Mutations in a minibinder against a DUF1579 domain-containing protein

Target, a DUF1579 domain-containing protein from Alphaproteobacteria: MRSVALSLSAGLLSVLCSGAATAQAEPLAESLVGTWTCESREGENDVAMTLNYRRSDDWLIGEMKEDNGAALLDVWLDEGPNALVLRRILSYDATIEMTVVQESPTWLKLQGEMHHTLGSTAKVREEIRFTGTEAFHAVWEADSGDGWELILVRNCKRI

Starting minibinder, 63 residues: MSQLARVARVMLKNLLKSIDPSNPEALRDIFAGMDRIVEKNPEVRPEVEKARAQIIKMVEERQ

Backbone model:
Amino acid sequence: MRSVALSLSAGLLSVLCSGAATAQAEPLAESLVGTWTCESREGENDVAMTLNYRRSDDWLIGEMKEDNGAALLDVWLDEGPNALVLRRILSYDATIEMTVVQESPTWLKLQGEMHHTLGSTAKVREEIRFTGTEAFHAVWEADSGDGWELILVRNCKRI
Amino acid sequence: MSQLARVARVMLKNLLKSIDPSNPEALRDIFAGMDRIVEKNPEVRPEVEKARAQIIKMVEERQ
Repeated sequence: MRSVALSLSAGLLSVLCSGAATAQAEPLAESLVGTWTCESREGENDVAMTLNYRRSDDWLIGEMKEDNGAALLDVWLDEGPNALVLRRILSYDATIEMTVVQESPTWLKLQGEMHHTLGSTAKVREEIRFTGTEAFHAVWEADSGDGWELILVRNCKRI
Repeated sequence: MSQLARVARVMLKNLLKSIDPSNPEALRDIFAGMDRIVEKNPEVRPEVEKARAQIIKMVEERQ
């Protein structure tokens, strides 16, 4: 009985140390908090965007607007172990749900599906790469069954 | 091409794979939905009009 109790105590301390060592990994999406100016390459032209992320209790909420009024809303939610989820709502009634499928100290890879109110679906994926605390690069792609197509590349700098 | 136009292209391409050109009620609903999408997001009009034209061609080829 004493050996089992000591083992549990040692295991708990090991988990706490591991938790402290991985604090940045669990909240890497938290590095999005703040206001960003973003540029997106659209063919030969750059499009300016403003991106705002804020923490609201368990929700990390982002809003992106282009100069032309286009908008999307991001909500990140931790739905349990290995279940950090991004939900994205587009201005024309499309919704996206992706999960983090890979994470490192400086980047996230997400995969999921996009659903349109007209009933169609597509696979989606996104990779977000941070350069320190002041910049990130994000690539969002979709696949309707004919291969991956680029939707958006964002090069963002913190304001 | 904006991000919304690129999303529209992908989603409309996938929609075209499920079109039944012999079902006029379903087509009417789809065209009405397309009109609403363009009304809310004028920048996606080129992609929506391409898809509409393809659907009309599917219908005409059955006649």

The binder lays its first helix across a site made of target strands and loops. Binder Val7 sits among target Leu90, Tyr92, Met114, Trp140 and Ile151, while binder Val10 meets target Ala142, Ser144 and Glu149. Binder Met11 and Leu15 cover the target stretch from Met114 to Thr121. Binder Arg9 and Lys13 form salt bridges with target Glu149, as binder Lys17 does with target Asp146.

All structures and binding outcomes here are computed, with no experimental measurements behind them. Each round mutates the baseline, the best binder so far, which is initially the starting design.

1. When methionine 1 to histidine, valine 10 to alanine and arginine 36 to threonine are introduced, predicted binding holds about steady. The pose shifts, and the smaller Ala10 touches target Ile151 instead of Ala142, Ser144 and Glu149. Binder His1 gains backbone hydrogen bonds with target Asn45 and Val47, and binder Thr36 meets target Tyr92, perhaps offsetting lost packing on target Met114. The baseline stays.

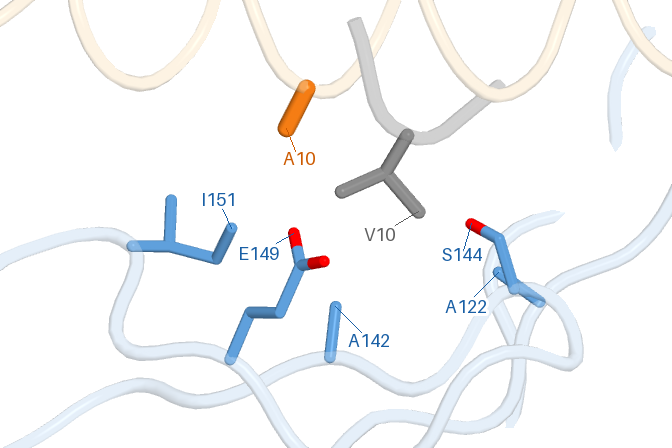
Valine 10 to alanine near target Ala142, Ser144 and Ile151, with the old side chain gray, the new one orange and target residues blue. In every panel, a dashed line is a polar contact in that particular model; the discussion ignores those that don't recur across predictions.

2. With leucine 4, methionine 11 and lysine 17 each changed to glutamate, the binder is predicted to bind far less strongly. No reliable pose emerges. The mutations put charges where the binder touched target Tyr92 and Met114 and reverse the charge facing target Asp146, so both the cost of burying charge and repulsion are plausible causes.

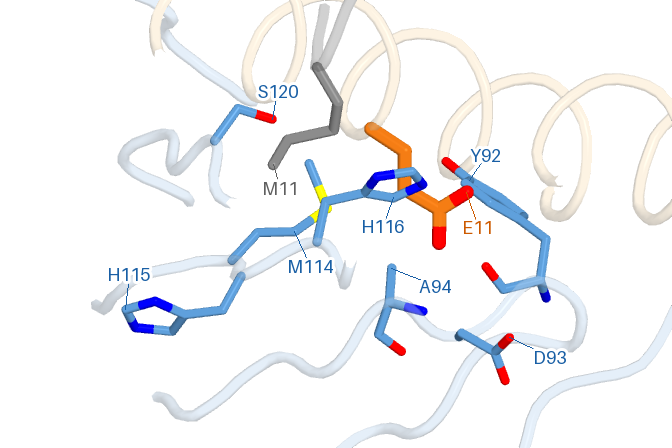
Methionine 11 to glutamate, laid onto the earlier design's pose, near target Met114, His116 and Ser120.

3. For glutamine 3 to leucine, methionine 11 to glutamine and methionine 34 to tryptophan, binding is expected to stay roughly level with the baseline. Binder Gln11 still lies against target Met114 and His116 and hydrogen-bonds to the backbone of Met114 and Ser120. Binder Trp34 engages target Leu118, while position 3 trades its hydrogen bond to target Glu66 for one to Glu42. Gains and losses appear to cancel, and nothing is kept.

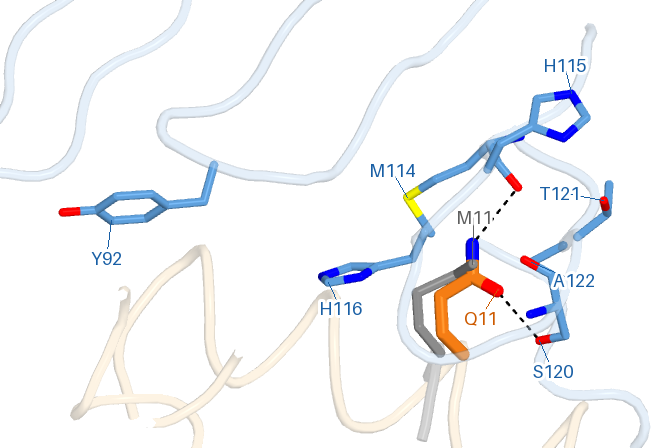
Methionine 11 to glutamine beside target Met114, His116 and Ser120.

4. The prediction for valine 7 to methionine with leucine 15 to lysine is a loss in affinity. The variant cannot be placed with confidence. Methionine may fit poorly in the hydrophobic patch around target Trp140, and lysine brings a charge to where leucine met target Leu118.

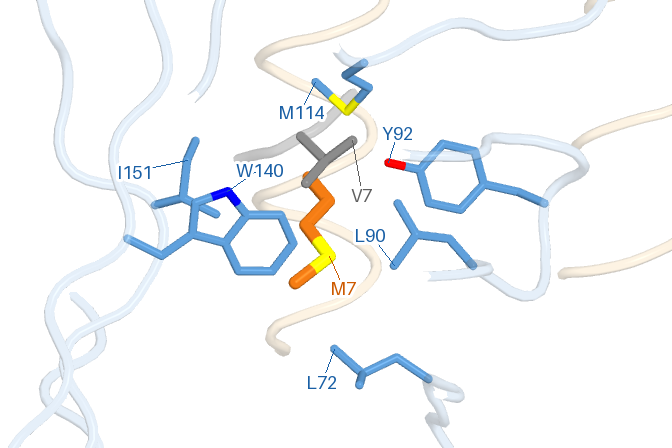
Valine 7 to methionine among target Leu90, Met114, Trp140 and Ile151.

5. With alanine 8 to proline, arginine 9 to asparagine and valine 10 to phenylalanine, modelled binding is severely impaired. Without a dependable pose, all three are suspect. Proline tends to break helices, asparagine cannot keep the salt bridge to target Glu149, and phenylalanine may be too bulky beside target Ala142.

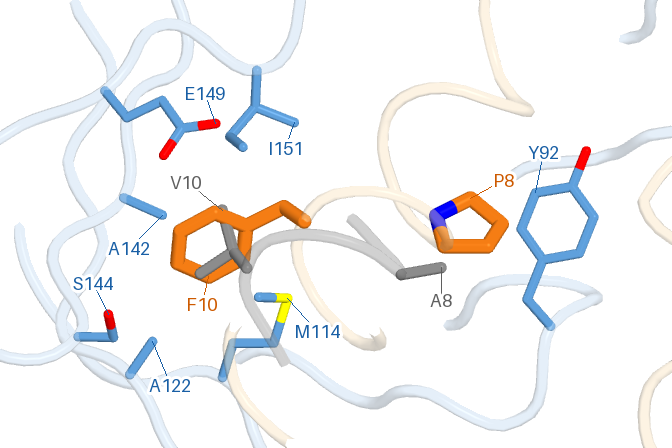
Valine 10 to phenylalanine and alanine 8 to proline, with target Tyr92, Ala142 and Glu149.

6. Against the baseline, valine 7 to threonine with leucine 15 to alanine ranks lower for predicted binding. The pose is uncertain. Threonine has valine's shape but brings a hydroxyl to the hydrophobic patch, and alanine probably falls short of target Leu118. As in round 4, the two positions change together, so their effects cannot be separated.

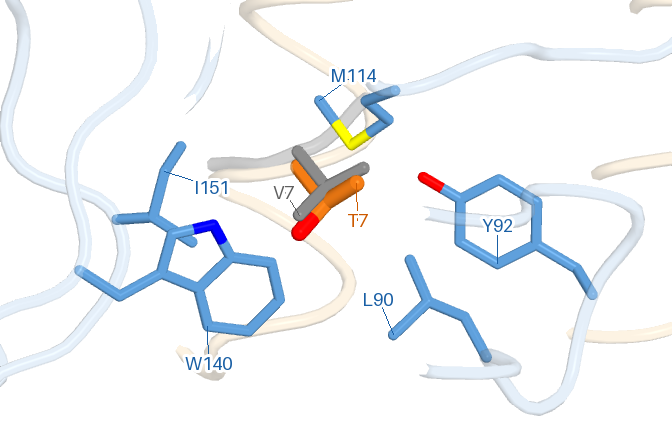
Valine 7 to threonine among target Leu90, Tyr92, Met114, Trp140 and Ile151.

7. When valine 10 to aspartate and asparagine 14 to threonine enter the baseline, predicted binding declines sharply. No convincing placement is found. Aspartate would face target Glu149, a likely repulsion, and threonine may miss the hydrogen bond that asparagine made to the backbone of target Thr121. The starting design remains the baseline.

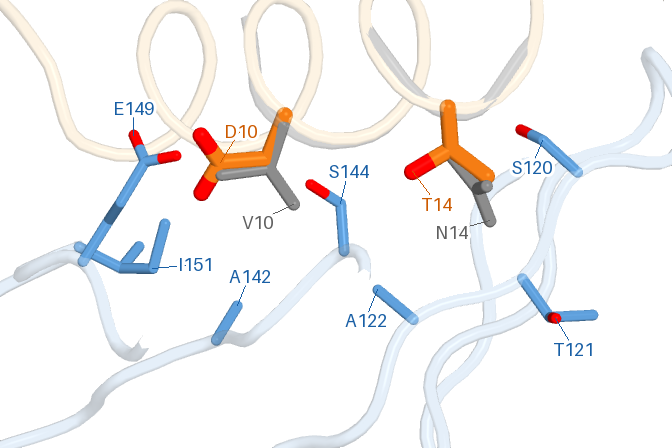
Valine 10 to aspartate and asparagine 14 to threonine, laid onto the earlier design's pose, near target Thr121, Ser144 and Glu149.

8. With glutamine 3 to threonine and asparagine 14 to histidine, the binder is predicted to bind far more strongly. Binder Thr3 keeps the hydrogen bond to target Glu66 with a shorter side chain. Binder His14 rests on target Ala122 and Ser144 and bonds to the backbone of Asp143, where asparagine bonded to Thr121. Binder Lys13 replaces Lys17 as the partner of target Asp146. The histidine ring may fill its site better, although neither mutation is tested alone. Both are carried forward.

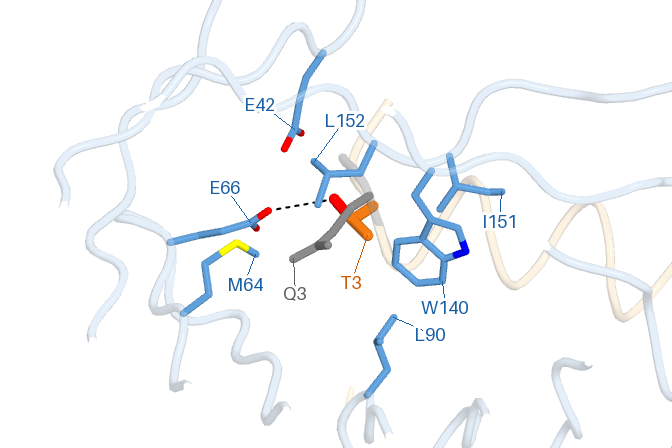
Glutamine 3 to threonine near target Glu66, Trp140 and Leu152.

9. For alanine 8 to histidine, methionine 11 to alanine and alanine 26 to arginine, binding is expected to increase over the new baseline. Two binder positions without steady contacts now engage: His8 touches target Asp93 and hydrogen-bonds to target His116, and Arg26 bonds to the backbone of target Leu118. Binder Ala11 gives up much of methionine's packing but retains target His116 and Ser120. The new polar contacts may outweigh that loss. All three mutations join the baseline.

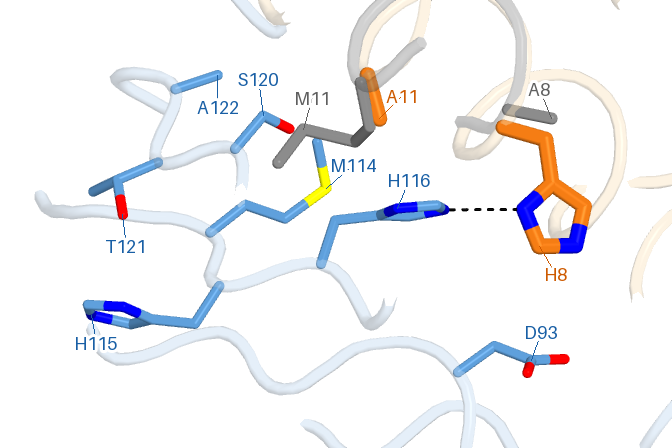
Methionine 11 to alanine and alanine 8 to histidine, with target Asp93, His116 and Ser120.

10. The prediction for leucine 4 to arginine, serine 22 to tyrosine and valine 48 to alanine is no real difference in affinity. Binder Arg4 exchanges packing on target Leu90 for a hydrogen bond to Ser91 and a salt bridge with Asp93. Binder Thr3 meanwhile loses its bonds to target Glu66, possibly cancelling the benefit. Positions 22 and 48 make no lasting target contact.

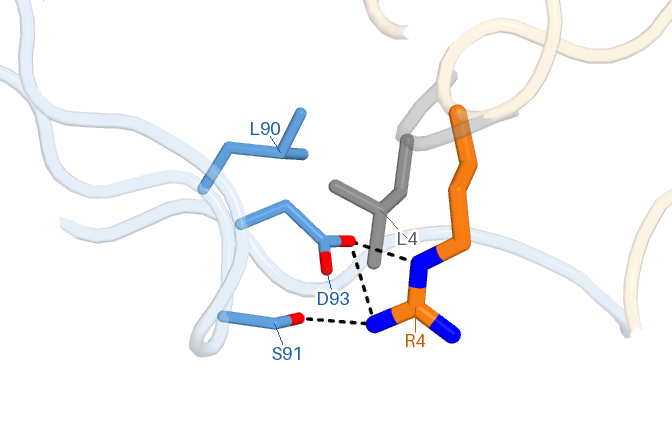
Leucine 4 to arginine beside target Leu90, Ser91 and Asp93.

11. With leucine 4 to arginine and arginine 62 to alanine, modelled binding is essentially unchanged. Here binder Arg4 only grazes target Leu90, Ser91 and Asp93, suggesting that its salt bridge is not firmly held. Position 62 stays off the interface.

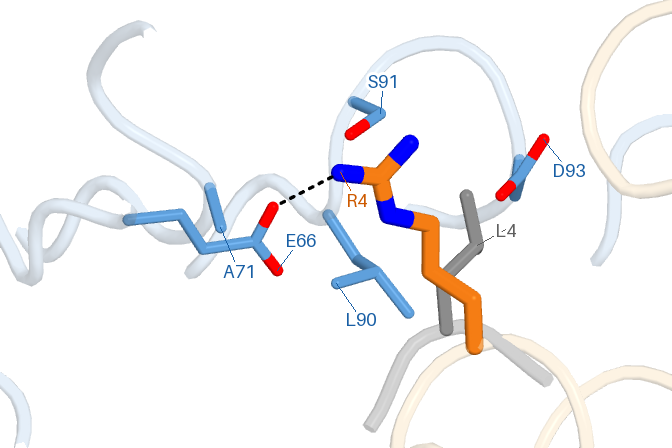
Leucine 4 to arginine with target Glu66, Leu90, Ser91 and Asp93.

12. Against the baseline, histidine 8 to tyrosine with valine 10 to glutamine ranks far lower for predicted binding. There is no trustworthy pose. Tyrosine may not reproduce the hydrogen bond to target His116, and glutamine may be too long and polar for the space by target Ala142 and Ile151.

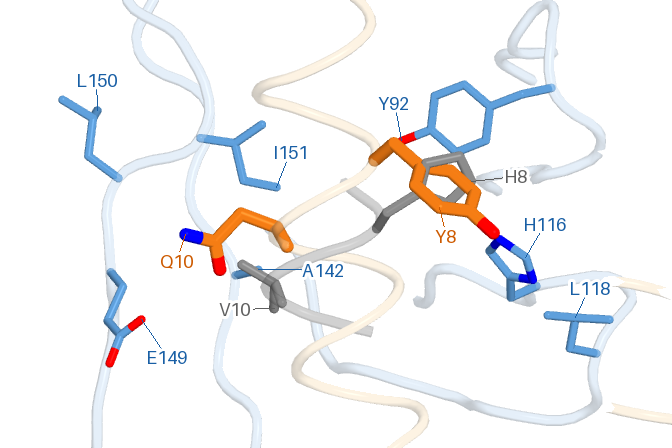
Valine 10 to glutamine and histidine 8 to tyrosine, near target His116, Ala142 and Ile151.

13. When arginine 9 to lysine and lysine 57 to alanine are introduced, predicted binding holds about steady. In this baseline Arg9 only brushes target Glu149 and Leu150, so little seems lost when lysine makes no stable contact. Position 57 has no steady target partner before or after.

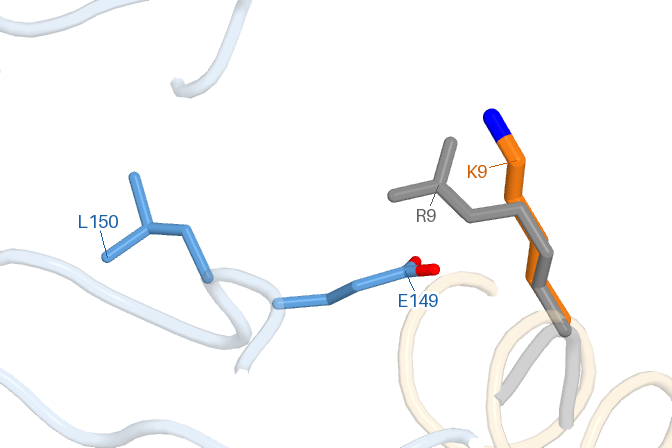
Arginine 9 to lysine near target Glu149 and Leu150.

14. With leucine 4 to arginine, isoleucine 19 to valine and aspartate 29 to glutamate, the binder is predicted to bind about as strongly. Binder Arg4 again pairs with target Asp93, but binder Thr3 loses its packing on target Trp140 and its backbone bond to Glu66. The other two positions do not engage the target, and the baseline stays.

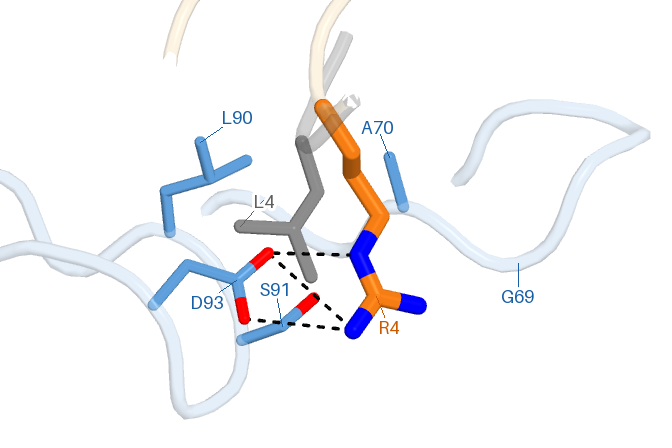
Leucine 4 to arginine near target Gly69, Leu90 and Asp93.

15. For leucine 4 to valine, arginine 9 to glutamine and arginine 26 to glutamine, binding is expected to decrease. Binder Val4 still touches target Leu90, but binder Gln26 loses the bond to target Leu118, and Gln9 finds no steady partner. That lost bond, or less positive charge near an acidic site, could explain the decline.

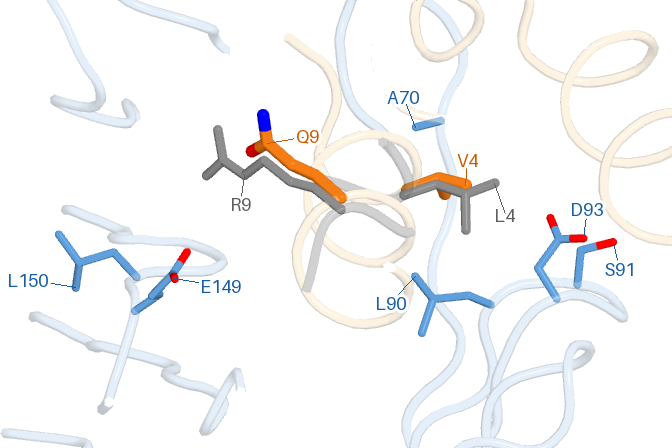
Leucine 4 to valine and arginine 9 to glutamine, with target Leu90, Asp93 and Glu149.

16. The prediction for arginine 9 to leucine with alanine 11 to glutamine is a large loss in affinity. Binder Gln11 adds contacts with target Met114, while Leu9 makes no steady contact. Binder Arg6 and His14 lose packing on target Glu42 and Thr121, respectively. These changes do not readily explain so large a drop, particularly as Gln11 is tolerated among different neighbors in round 3.

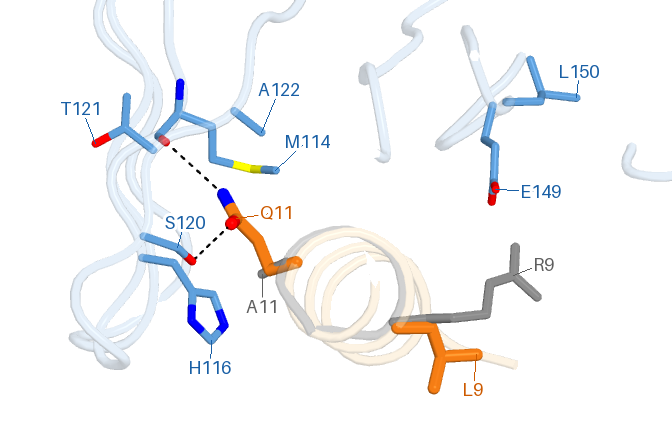
Alanine 11 to glutamine and arginine 9 to leucine, near target Met114, His116, Ser120 and Glu149.

The best design comes from round 9 and is predicted to bind far better than the start. It carries Thr3, His8, Ala11, His14 and Arg26: MSTLARVHRVALKHLLKSIDPSNPERLRDIFAGMDRIVEKNPEVRPEVEKARAQIIKMVEERQ

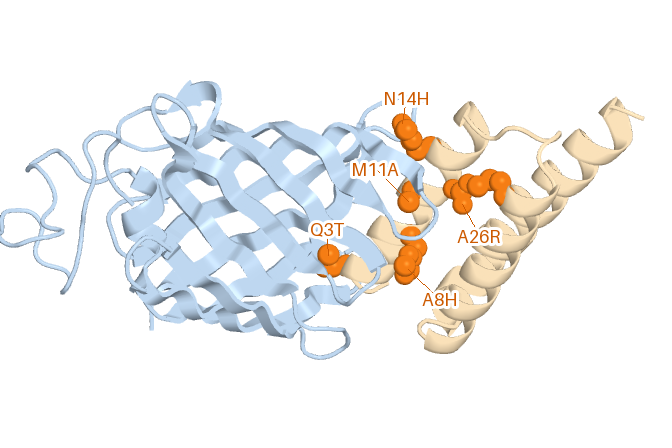
The final complex, with the target pale blue, the binder pale orange and side chains that differ from the start as orange spheres.

The predictions favor an interface carried by the binder's first helix, with compact nonpolar side chains at its center. Binder Val7 suits target Met114, Trp140 and Ile151, and binder Leu15 covers target Leu118. Position 10, beside target Ala142, takes valine and appears to tolerate alanine. Around this center, the favored binder residues form hydrogen bonds: Thr3 to target Glu66, His8 to target His116, and His14 and Arg26 to the target backbone. Binder Arg6, Lys13, Lys17 and Lys40 pair with target Glu42, Glu149, Asp146 and Asp93, respectively. Alanine suffices at position 11, and arginine at 4 brings no predicted gain over leucine.

Because every round combines mutations, the cautions are inferences. The predictions disfavor bulky or polar residues at 10, replacing Val7 and Leu15 together, proline within the first helix, and new acidic residues facing the site. They also favor keeping a positive charge at 9, since every variant without one fares worse.